User: The target is small ribosomal subunit protein bS6 from Actinomycetes, and the binder is an antibody Fv. Where do they meet?

Target: MSVSTAPRHYELLLILDPNLDERTVSPSIDTFLNVIRQGGGSVENVDIWGKRRLAFEIRKNPEGIYAVIKVTAASATVDELDRQLNLNESVLRTKITRTPEKIRVRRTRNSKK

Starting design: VH: QVQLQESGPGLVKPSETLSLTCTVSGFSVTSYSLHWVRQAPGKGLEWLGVIYPSGTTYYNTPFTSRLTISVDTSKNQFSLKLSSVTAADTAVYYCAREEFTYLDHWGQGTLVTVSS VL: EIVLTQSPDFQSVTPKEKVTITCRASQSVFDLLHWYQQKPDQSPKLLIKHASELVSGIPSRFSGSGSGTDFTLTINSLEAEDAATYYCQQGLSIPLTFGQGTKLEIK

Here is the predicted structure of the unmutated complex.
């Protein structure tokens, strides 16, 4: 087994075609996330931010639907998810960043929610 | 090679319209997203707005009622008009080109003073 | 709107020292965080794009790191010519926003 099997925390930004039907976005994303589950990872969060104004045009679209996904998985599993997402014509852009493990200070309270 | 150059009046009276032109060379105004950014004396950078290759514009919230950004493809220029100016609009105005989320080339800037 | 907070606002530094400037975003901007240098009476100049990619022509003593909300610009061995104000900028969405700036001066 290589170091690529060690699970890491990832944050994914998907920018999707602004003309997609909102009702199909979440189920379609969930289908792609089976790559994570089959690779032994876990999906921590899926947040559909909705249509946003892009900092740049992609394929002449000044807007796109933003989805933010947090997963814990091996790097090879995330690479395969990225590959499959980029084959889909409705996916305008993906950004995948690895988030460092946070060390919580116990007994701090103030973030309060 | 790639160059941007702001031009326009350096002095504008209160309540009038500030009008600036950015002349570009080394690329077409229709091929890049183009931005205006300003900097009040001794202050930080403030993003004003963008015009996309499609002609679509977006303006920063405080400026939506006063700001117009437009392009003249025949002259390879884009422009800024800011109406109803006050002393708070005194700043150095920059035009800039975007290359996928960052501003890779900037004009030299032009100081516009709003004063009676 | 995504707020970027830089630290410190000002730093007086000795040549050849390592300098670290931080930028914190109010929400994740992934790696869409860029750094600019602005010398007095000059326009801003792009140094680092996408958090860590050094722009062609920028000295290798400059480096960037981070992702998500916490980012760092590092100057490994400060030169006198590096006295300037430094800005971070997020490119995730409109409006584009800048940090308030960090001014570096030479002792």
């Amino acid at each position: 087994m290589s170091v690529s099997t060690a699970p890491r925390h990832y944050e994914l930004l998907l920018i999707l075609d602004p003309n997609l039907d909102e009702r199909t976005v979440s189920p379609s994303i969930d289908t792609f996330l089976n790559v994570i589950r089959q690779g032994g990872g876990s999906v921590e969060n899926v947040d559909i931010w909705g249509k946003r104004r892009l900092a740049f045009e992609i394929r002449k679209n000044p807007e796109g639907i933003y989805a933010v996904i947090k997963v814990t998985a091996a790097s090879a599993t995330v690479d395969e998810l990225d590959r499959q997402l980029n084959l889909n014509e409705s996916v305008l852009r993906t950004k995948i960043t690895r988030t460092p493990e946070k060390i919580r200070v116990r007994r701090t309270r103030n973030s309060k929610k | 090679q790639v160059q941007l150059q702001e031009s326009g009046p350096g002095l504008v009276k209160p309540s009038e319209t500030l009008s600036l032109t950015c002349t570009v060379s080394g690329f077409s105004v229709t091929s890049y997203s183009l931005h205006w950014v300003r900097q009040a004396p001794g202050k930080g950078l403030e993003w004003l707005g963008v015009i996309y290759p499609s002609g679509t514009t977006y303006y920063n919230t405080p400026f939506t009622s006063r700001l117009t950004i437009s392009v003249d493809t025949s002259k390879n220029q884009f422009s800024l008009k800011l109406s109803s100016v006050t002393a708070a609009d005194t700043a150095v105005y920059y035009c800039a080109r975007e290359e996928f989320t960052y501003l890779d080339h900037w004009g030299q800037g032009t100081l516009v003073t709003v004063s009676s | 709107e995504i707020v970027l907070t830089q630290s410190p606002d000002f730093q007086s530094v000795t040549p050849k020292e390592k300098v670290t400037i931080t930028c914190r975003a109010s929400q994740s901007v992934f790696d869409l965080l860029h750094w600019y240098q602005q010398k007095p009476d000059q326009s801003p100049k792009l140094l680092i794009k996408h958090a860590s990619e050094l722009v062609s022509g920028i000295p290798s003593r400059f480096s960037g790191s981070g992702s998500g909300t916490d980012f760092t610009l590092t100057i490994n061995s400060l030169e006198a010519e590096d006295a300037a104000t430094y800005y971070c900028q997020q490119g995730l969405s409109i409006p584009l926003t800048f940090g308030q700036g960090t001014k570096l001066e030479i002792k």

Expert: The site spans the target's strands, including Glu11, Leu13, Trp49, Arg53, Tyr66, Arg93 and Lys95, and loop residues Leu54 to Glu57 and Pro62. The light chain mostly covers the strands, and the heavy chain the loop. Numbering runs sequentially along each chain, not by an antibody scheme. All structures and binding effects here are computed, not measured.

User: Is heavy T101M worth making?

Expert: Probably not; binding is predicted to fall sharply. Heavy Thr101 in CDR-H3 rests against target Phe56, and the methionine variant cannot be placed reliably. The longer side chain may not fit.

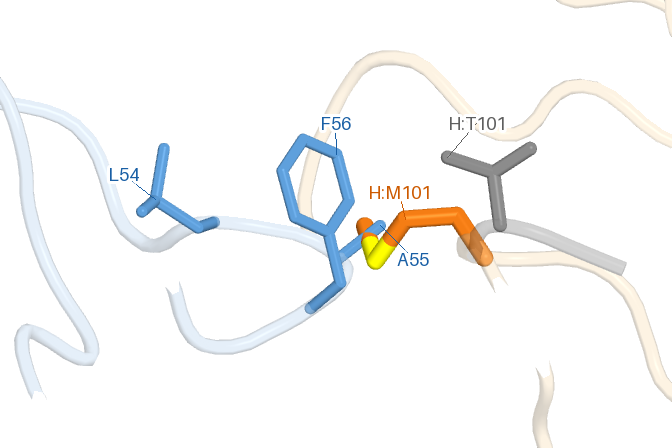
Heavy T101M is overlaid on the earlier pose, with the old side chain gray, the new orange, and target Leu54, Ala55 and Phe56 blue. These views use one predicted model apiece and draw its polar contacts as dashes; the description keeps to bonds found in a majority of the models.

User: How does light F30Y compare with the starting design?

Expert: It is predicted to bind far worse. Light Phe30 in CDR-L1 lies against target Glu11, Leu12, Leu13 and Val68. Tyrosine's contacts are uncertain, but this largely nonpolar patch may leave its hydroxyl without a partner.

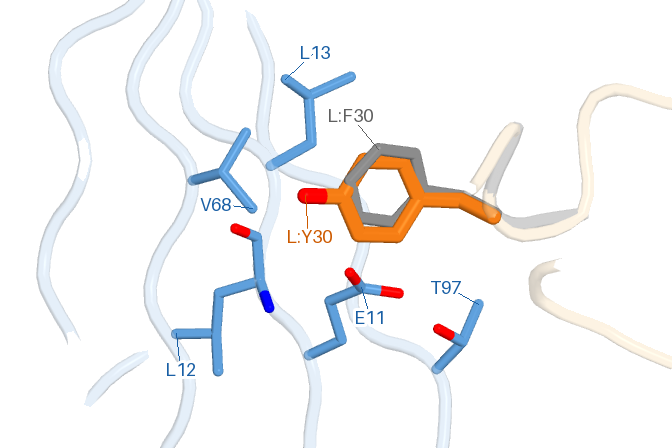
Light F30Y is overlaid on the earlier pose near target Glu11, Leu13 and Val68.

User: Say whether light L92P raises binding.

Expert: It doesn't; predicted binding drops. Light Leu92 in CDR-L3 touches target Trp49 and Tyr66, and its backbone hydrogen-bonds to that tyrosine. No dependable pose emerges with proline, which may distort this backbone.

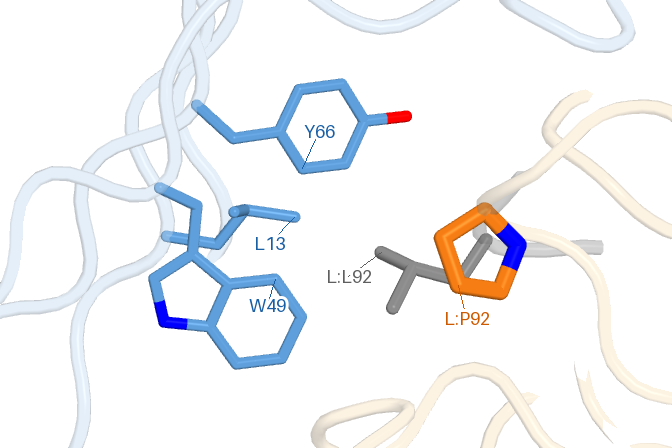
Light L92P is shown with target Leu13, Trp49 and Tyr66.

User: Would binding be better or worse after heavy Y58F + light I94L?

Expert: Better, by prediction, making this the best design so far. Light Leu94 in CDR-L3 keeps the backbone hydrogen bond with target Arg53 and the packing against Arg53 and Ala55, and also reaches Leu54. Heavy Phe58 in CDR-H2 still meets target Arg53, but gives up Pro62 and the hydrogen bond to Glu63. Heavy Tyr52 loses contact with target Phe56. Leucine's shape may suit the loop better, though the trial isolates neither edit.

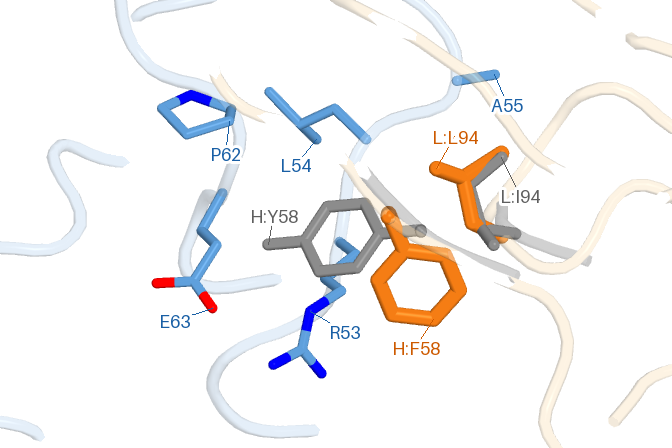
Heavy Y58F + light I94L is shown with target Arg53, Leu54, Ala55, Pro62 and Glu63.

User: With those carried forward, is light G91R + light L94F an upgrade or a downgrade?

Expert: A large predicted downgrade. Light Gly91 only grazes target Ala55, which light Leu94 also contacts. The new arrangement is unclear; either larger side chain could crowd the loop.

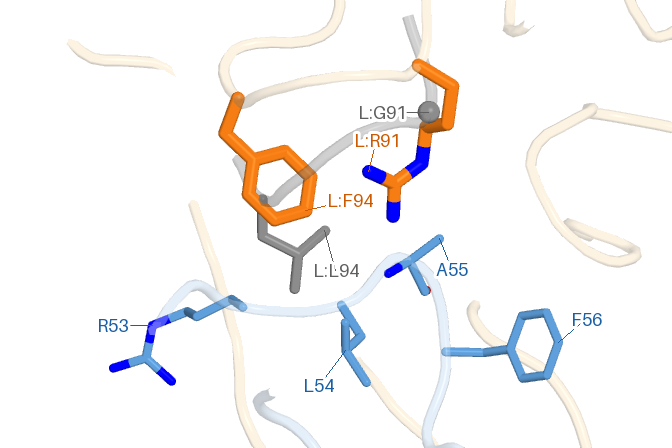
Light G91R + light L94F appears beside target Arg53 to Phe56.

User: I'm thinking about heavy Y52K. Is it worth it?

Expert: Probably not; a steep loss is predicted. Heavy Tyr52 in CDR-H2 hydrogen-bonds to the backbone of target Leu54 and leans on Glu57 and Pro62. Lysine yields no trustworthy geometry, and probably cannot replace both ring and hydroxyl.

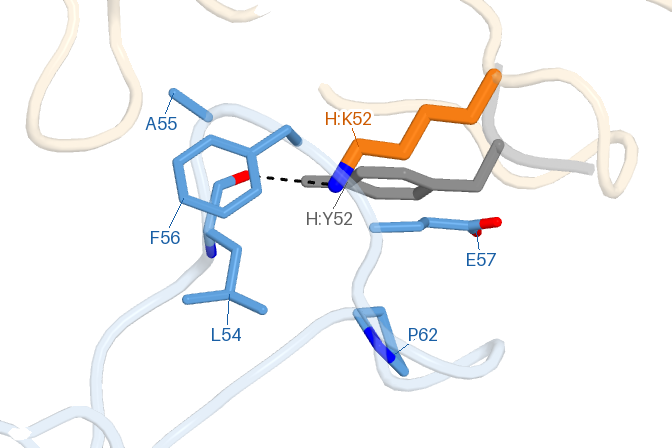
Heavy Y52K is shown with target Leu54, Glu57 and Pro62.

User: How does light L94G compare with the best design so far?

Expert: Its predicted binding is far worse. The variant's position is uncertain, but glycine removes the side chain lying along target Arg53, Leu54 and Ala55, and may loosen the hydrogen-bonded backbone.

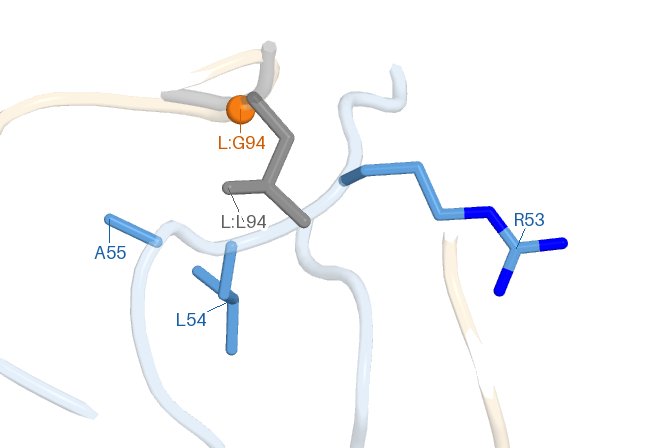
Light L94G appears beside target Arg53, Leu54 and Ala55.

User: Does light L96W raise binding?

Expert: No, it is expected to lower it greatly. Light Leu96 in CDR-L3 just brushes target Ala55. The tryptophan variant has no reliable placement, so faint contact may not mean spare room.

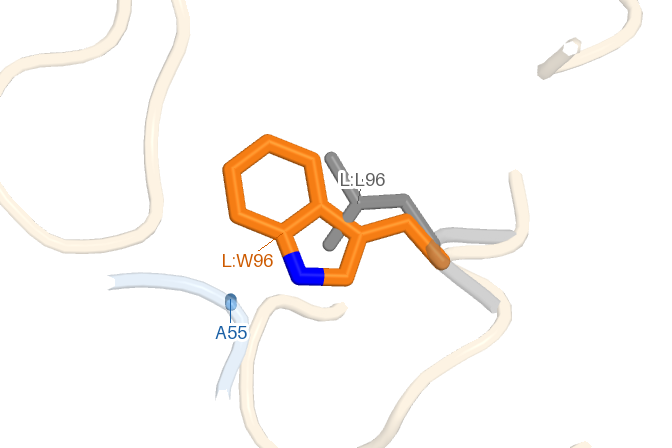
Light L96W is overlaid on the earlier pose beside target Ala55.

User: Is binding better or worse with heavy F58W + light L92R?

Expert: Much worse, the prediction says. Heavy Phe58 contacts target Arg53, while light Leu92 meets target Trp49 and Tyr66. Their replacements' contacts are unresolved; the larger ring, the added charge or both could be responsible.

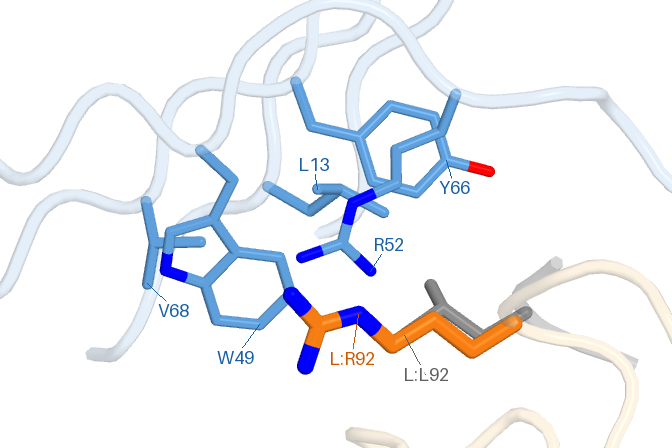
Light L92R is overlaid on the earlier pose near target Trp49, Arg52 and Tyr66.

User: Is heavy T101I + light L92M an upgrade or a downgrade?

Expert: A major downgrade in modelled binding. Heavy Thr101 now only skims target Ala55 and Phe56, and light Leu92 sits against target Trp49 and Tyr66. Without a dependable new pose, the contacts do not explain the loss.

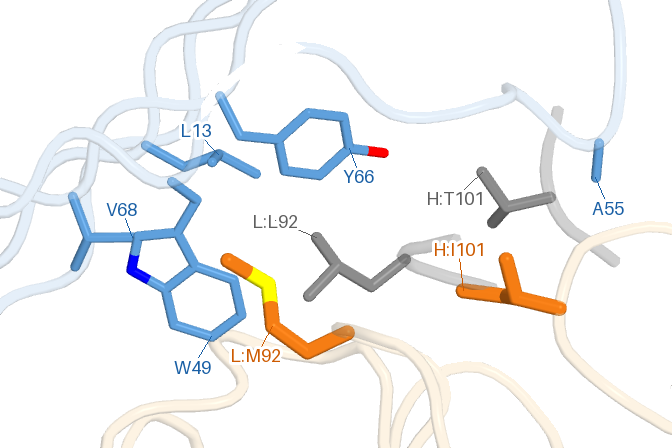
Heavy T101I + light L92M is shown with target Trp49, Ala55 and Tyr66.

User: Would light S28G be worthwhile?

Expert: Probably not; predicted binding falls a long way. Light Ser28 in CDR-L1 hydrogen-bonds to target Glu11. The variant's contacts are unknown, but losing the hydroxyl or making the loop more flexible could matter.

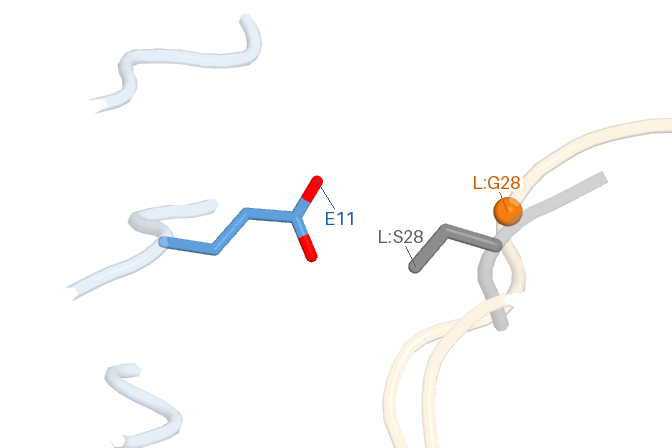
Light S28G appears beside target Glu11.

User: Following heavy F58Y + heavy T101V, how does the binder compare?

Expert: It is expected to bind far worse than the best design so far. One edit restores the starting tyrosine near target Arg53; the other swaps threonine's hydroxyl for a methyl near target Ala55 and Phe56. That hydroxyl may matter, but the pose is uncertain and valine is not tested alone.

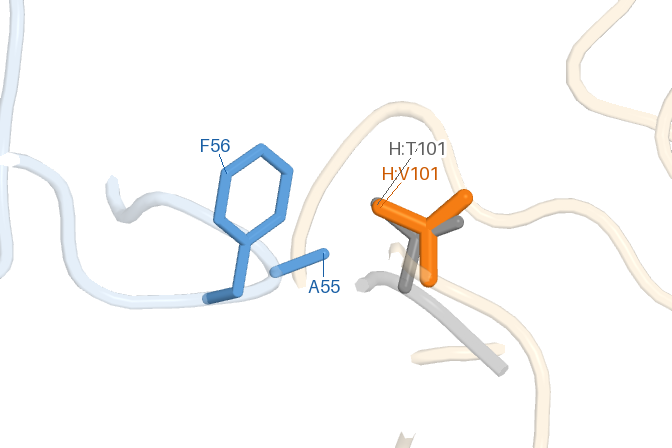
Heavy T101V is shown with target Ala55 and Phe56.

User: Say whether light L92M + light L94Y raises binding.

Expert: It doesn't; computed binding drops steeply. The two leucines cover target Trp49 and Tyr66, and Arg53 to Ala55, respectively. The variant cannot be positioned with confidence. Flexible methionine, bulky tyrosine or both may fit these surfaces less well.

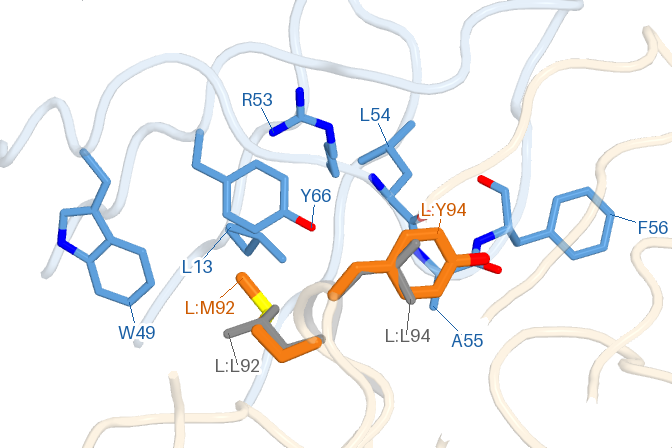
Light L92M + light L94Y is overlaid on the earlier pose near target Trp49, Arg53 and Tyr66.

User: Would the binder bind better or worse after light D31A?

Expert: Far worse, as modelled. Light Asp31 in CDR-L1 forms a salt bridge with target Lys95. The new geometry is doubtful, but alanine cannot supply the negative charge, which plausibly explains the loss.

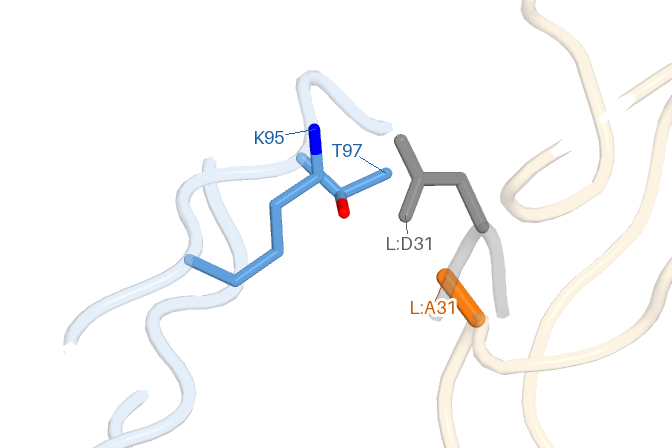
Light D31A appears beside target Lys95 and Thr97.

User: Is heavy F100D an upgrade or a downgrade?

Expert: A large predicted upgrade, and it becomes the best design so far. Heavy Phe100 in CDR-H3 lies against target Phe56 and Arg93. Aspartate keeps the first contact and forms a salt bridge with the arginine, suggesting that a complementary charge suits this spot better than a ring. Elsewhere, heavy Tyr52 gains target Arg53 and Phe56, light framework Ser67 gains target Thr97, and heavy Pro53 loses target Glu57.

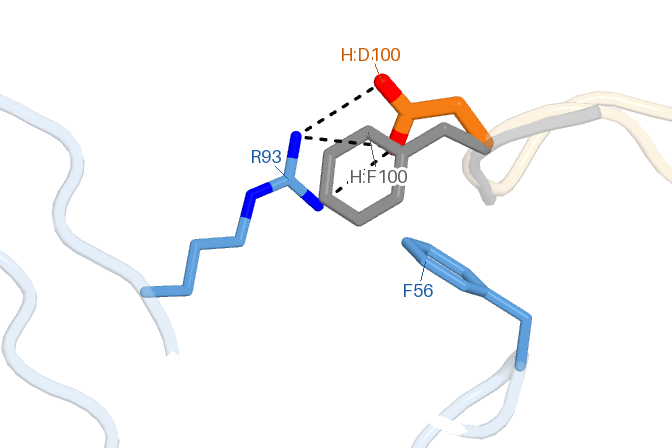
Heavy F100D is shown with target Phe56 and Arg93.

User: On top of that, is heavy T101Y worth it?

Expert: Probably not; binding is predicted to fall heavily. Like threonine, tyrosine contacts target Ala55 and Phe56, and it adds packing and a hydrogen bond with Arg93. However, heavy Tyr52 loses target Arg53 and light Ser67 loses target Thr97. The ring may shift the binder, though the contacts do not fully explain so large a drop.

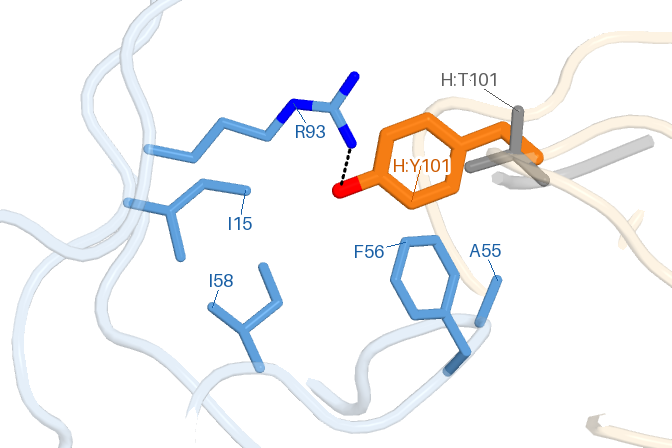
Heavy T101Y appears with target Ala55, Phe56 and Arg93.

User: After heavy E98N, how does binding compare with the best design so far?

Expert: It is predicted to be better, so the edit stays. Heavy Glu98 in CDR-H3 presses against target Ala55 and Phe56, whereas asparagine hardly reaches them. No added contact explains the gain; removing a charge beside nonpolar residues may help.

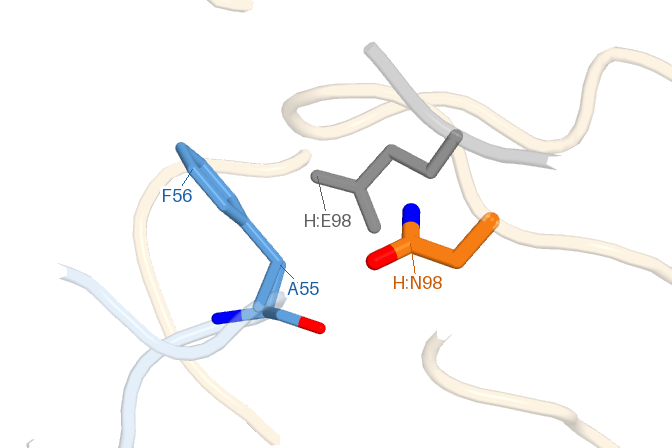
Heavy E98N is shown with target Ala55 and Phe56.

User: Which design is best overall?

Expert: The one carrying heavy Y58F + heavy E98N + heavy F100D + light I94L. It is predicted to bind far better than the start, and its interface is modelled with confidence.

Final design: VH: QVQLQESGPGLVKPSETLSLTCTVSGFSVTSYSLHWVRQAPGKGLEWLGVIYPSGTTFYNTPFTSRLTISVDTSKNQFSLKLSSVTAADTAVYYCARNEDTYLDHWGQGTLVTVSS VL: EIVLTQSPDFQSVTPKEKVTITCRASQSVFDLLHWYQQKPDQSPKLLIKHASELVSGIPSRFSGSGSGTDFTLTINSLEAEDAATYYCQQGLSLPLTFGQGTKLEIK

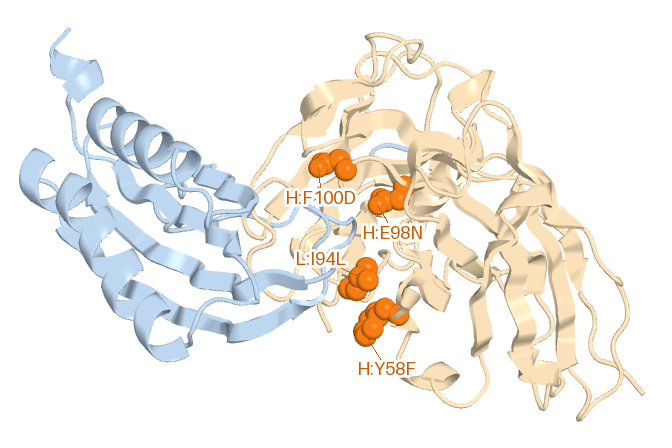
The final complex shows the target in pale blue and the binder in pale orange, with side chains that differ from the start as orange spheres.

User: What does this target want from a binder?

Expert: The predictions favor acidic side chains facing two of its basic residues: heavy Asp100 at target Arg93, and light Asp31 at target Lys95. Beside target Ala55 and Phe56, they prefer neutral asparagine to glutamate at heavy 98, and small, polar threonine at heavy 101.

They also favor closely fitted nonpolar side chains: light Phe30 on the patch around target Leu13 and Val68, light Leu92 against target Trp49 and Tyr66, and light Leu94 with heavy Phe58 around target Arg53, these last two supported as a pair. Hydrogen bonds come from both leucines' backbones, from heavy Tyr52 and Ser54 to the target loop, and from light Ser28 to target Glu11.

They argue against methionine or tyrosine at heavy 101, lysine at heavy 52, tyrosine at light 30, alanine at light 31, proline at light 92, tryptophan at light 96, and glycine at light 28 or 94. Arginine at light 91 or 92, methionine at light 92 and aromatics at light 94 also fare poorly, although they appear only alongside other edits.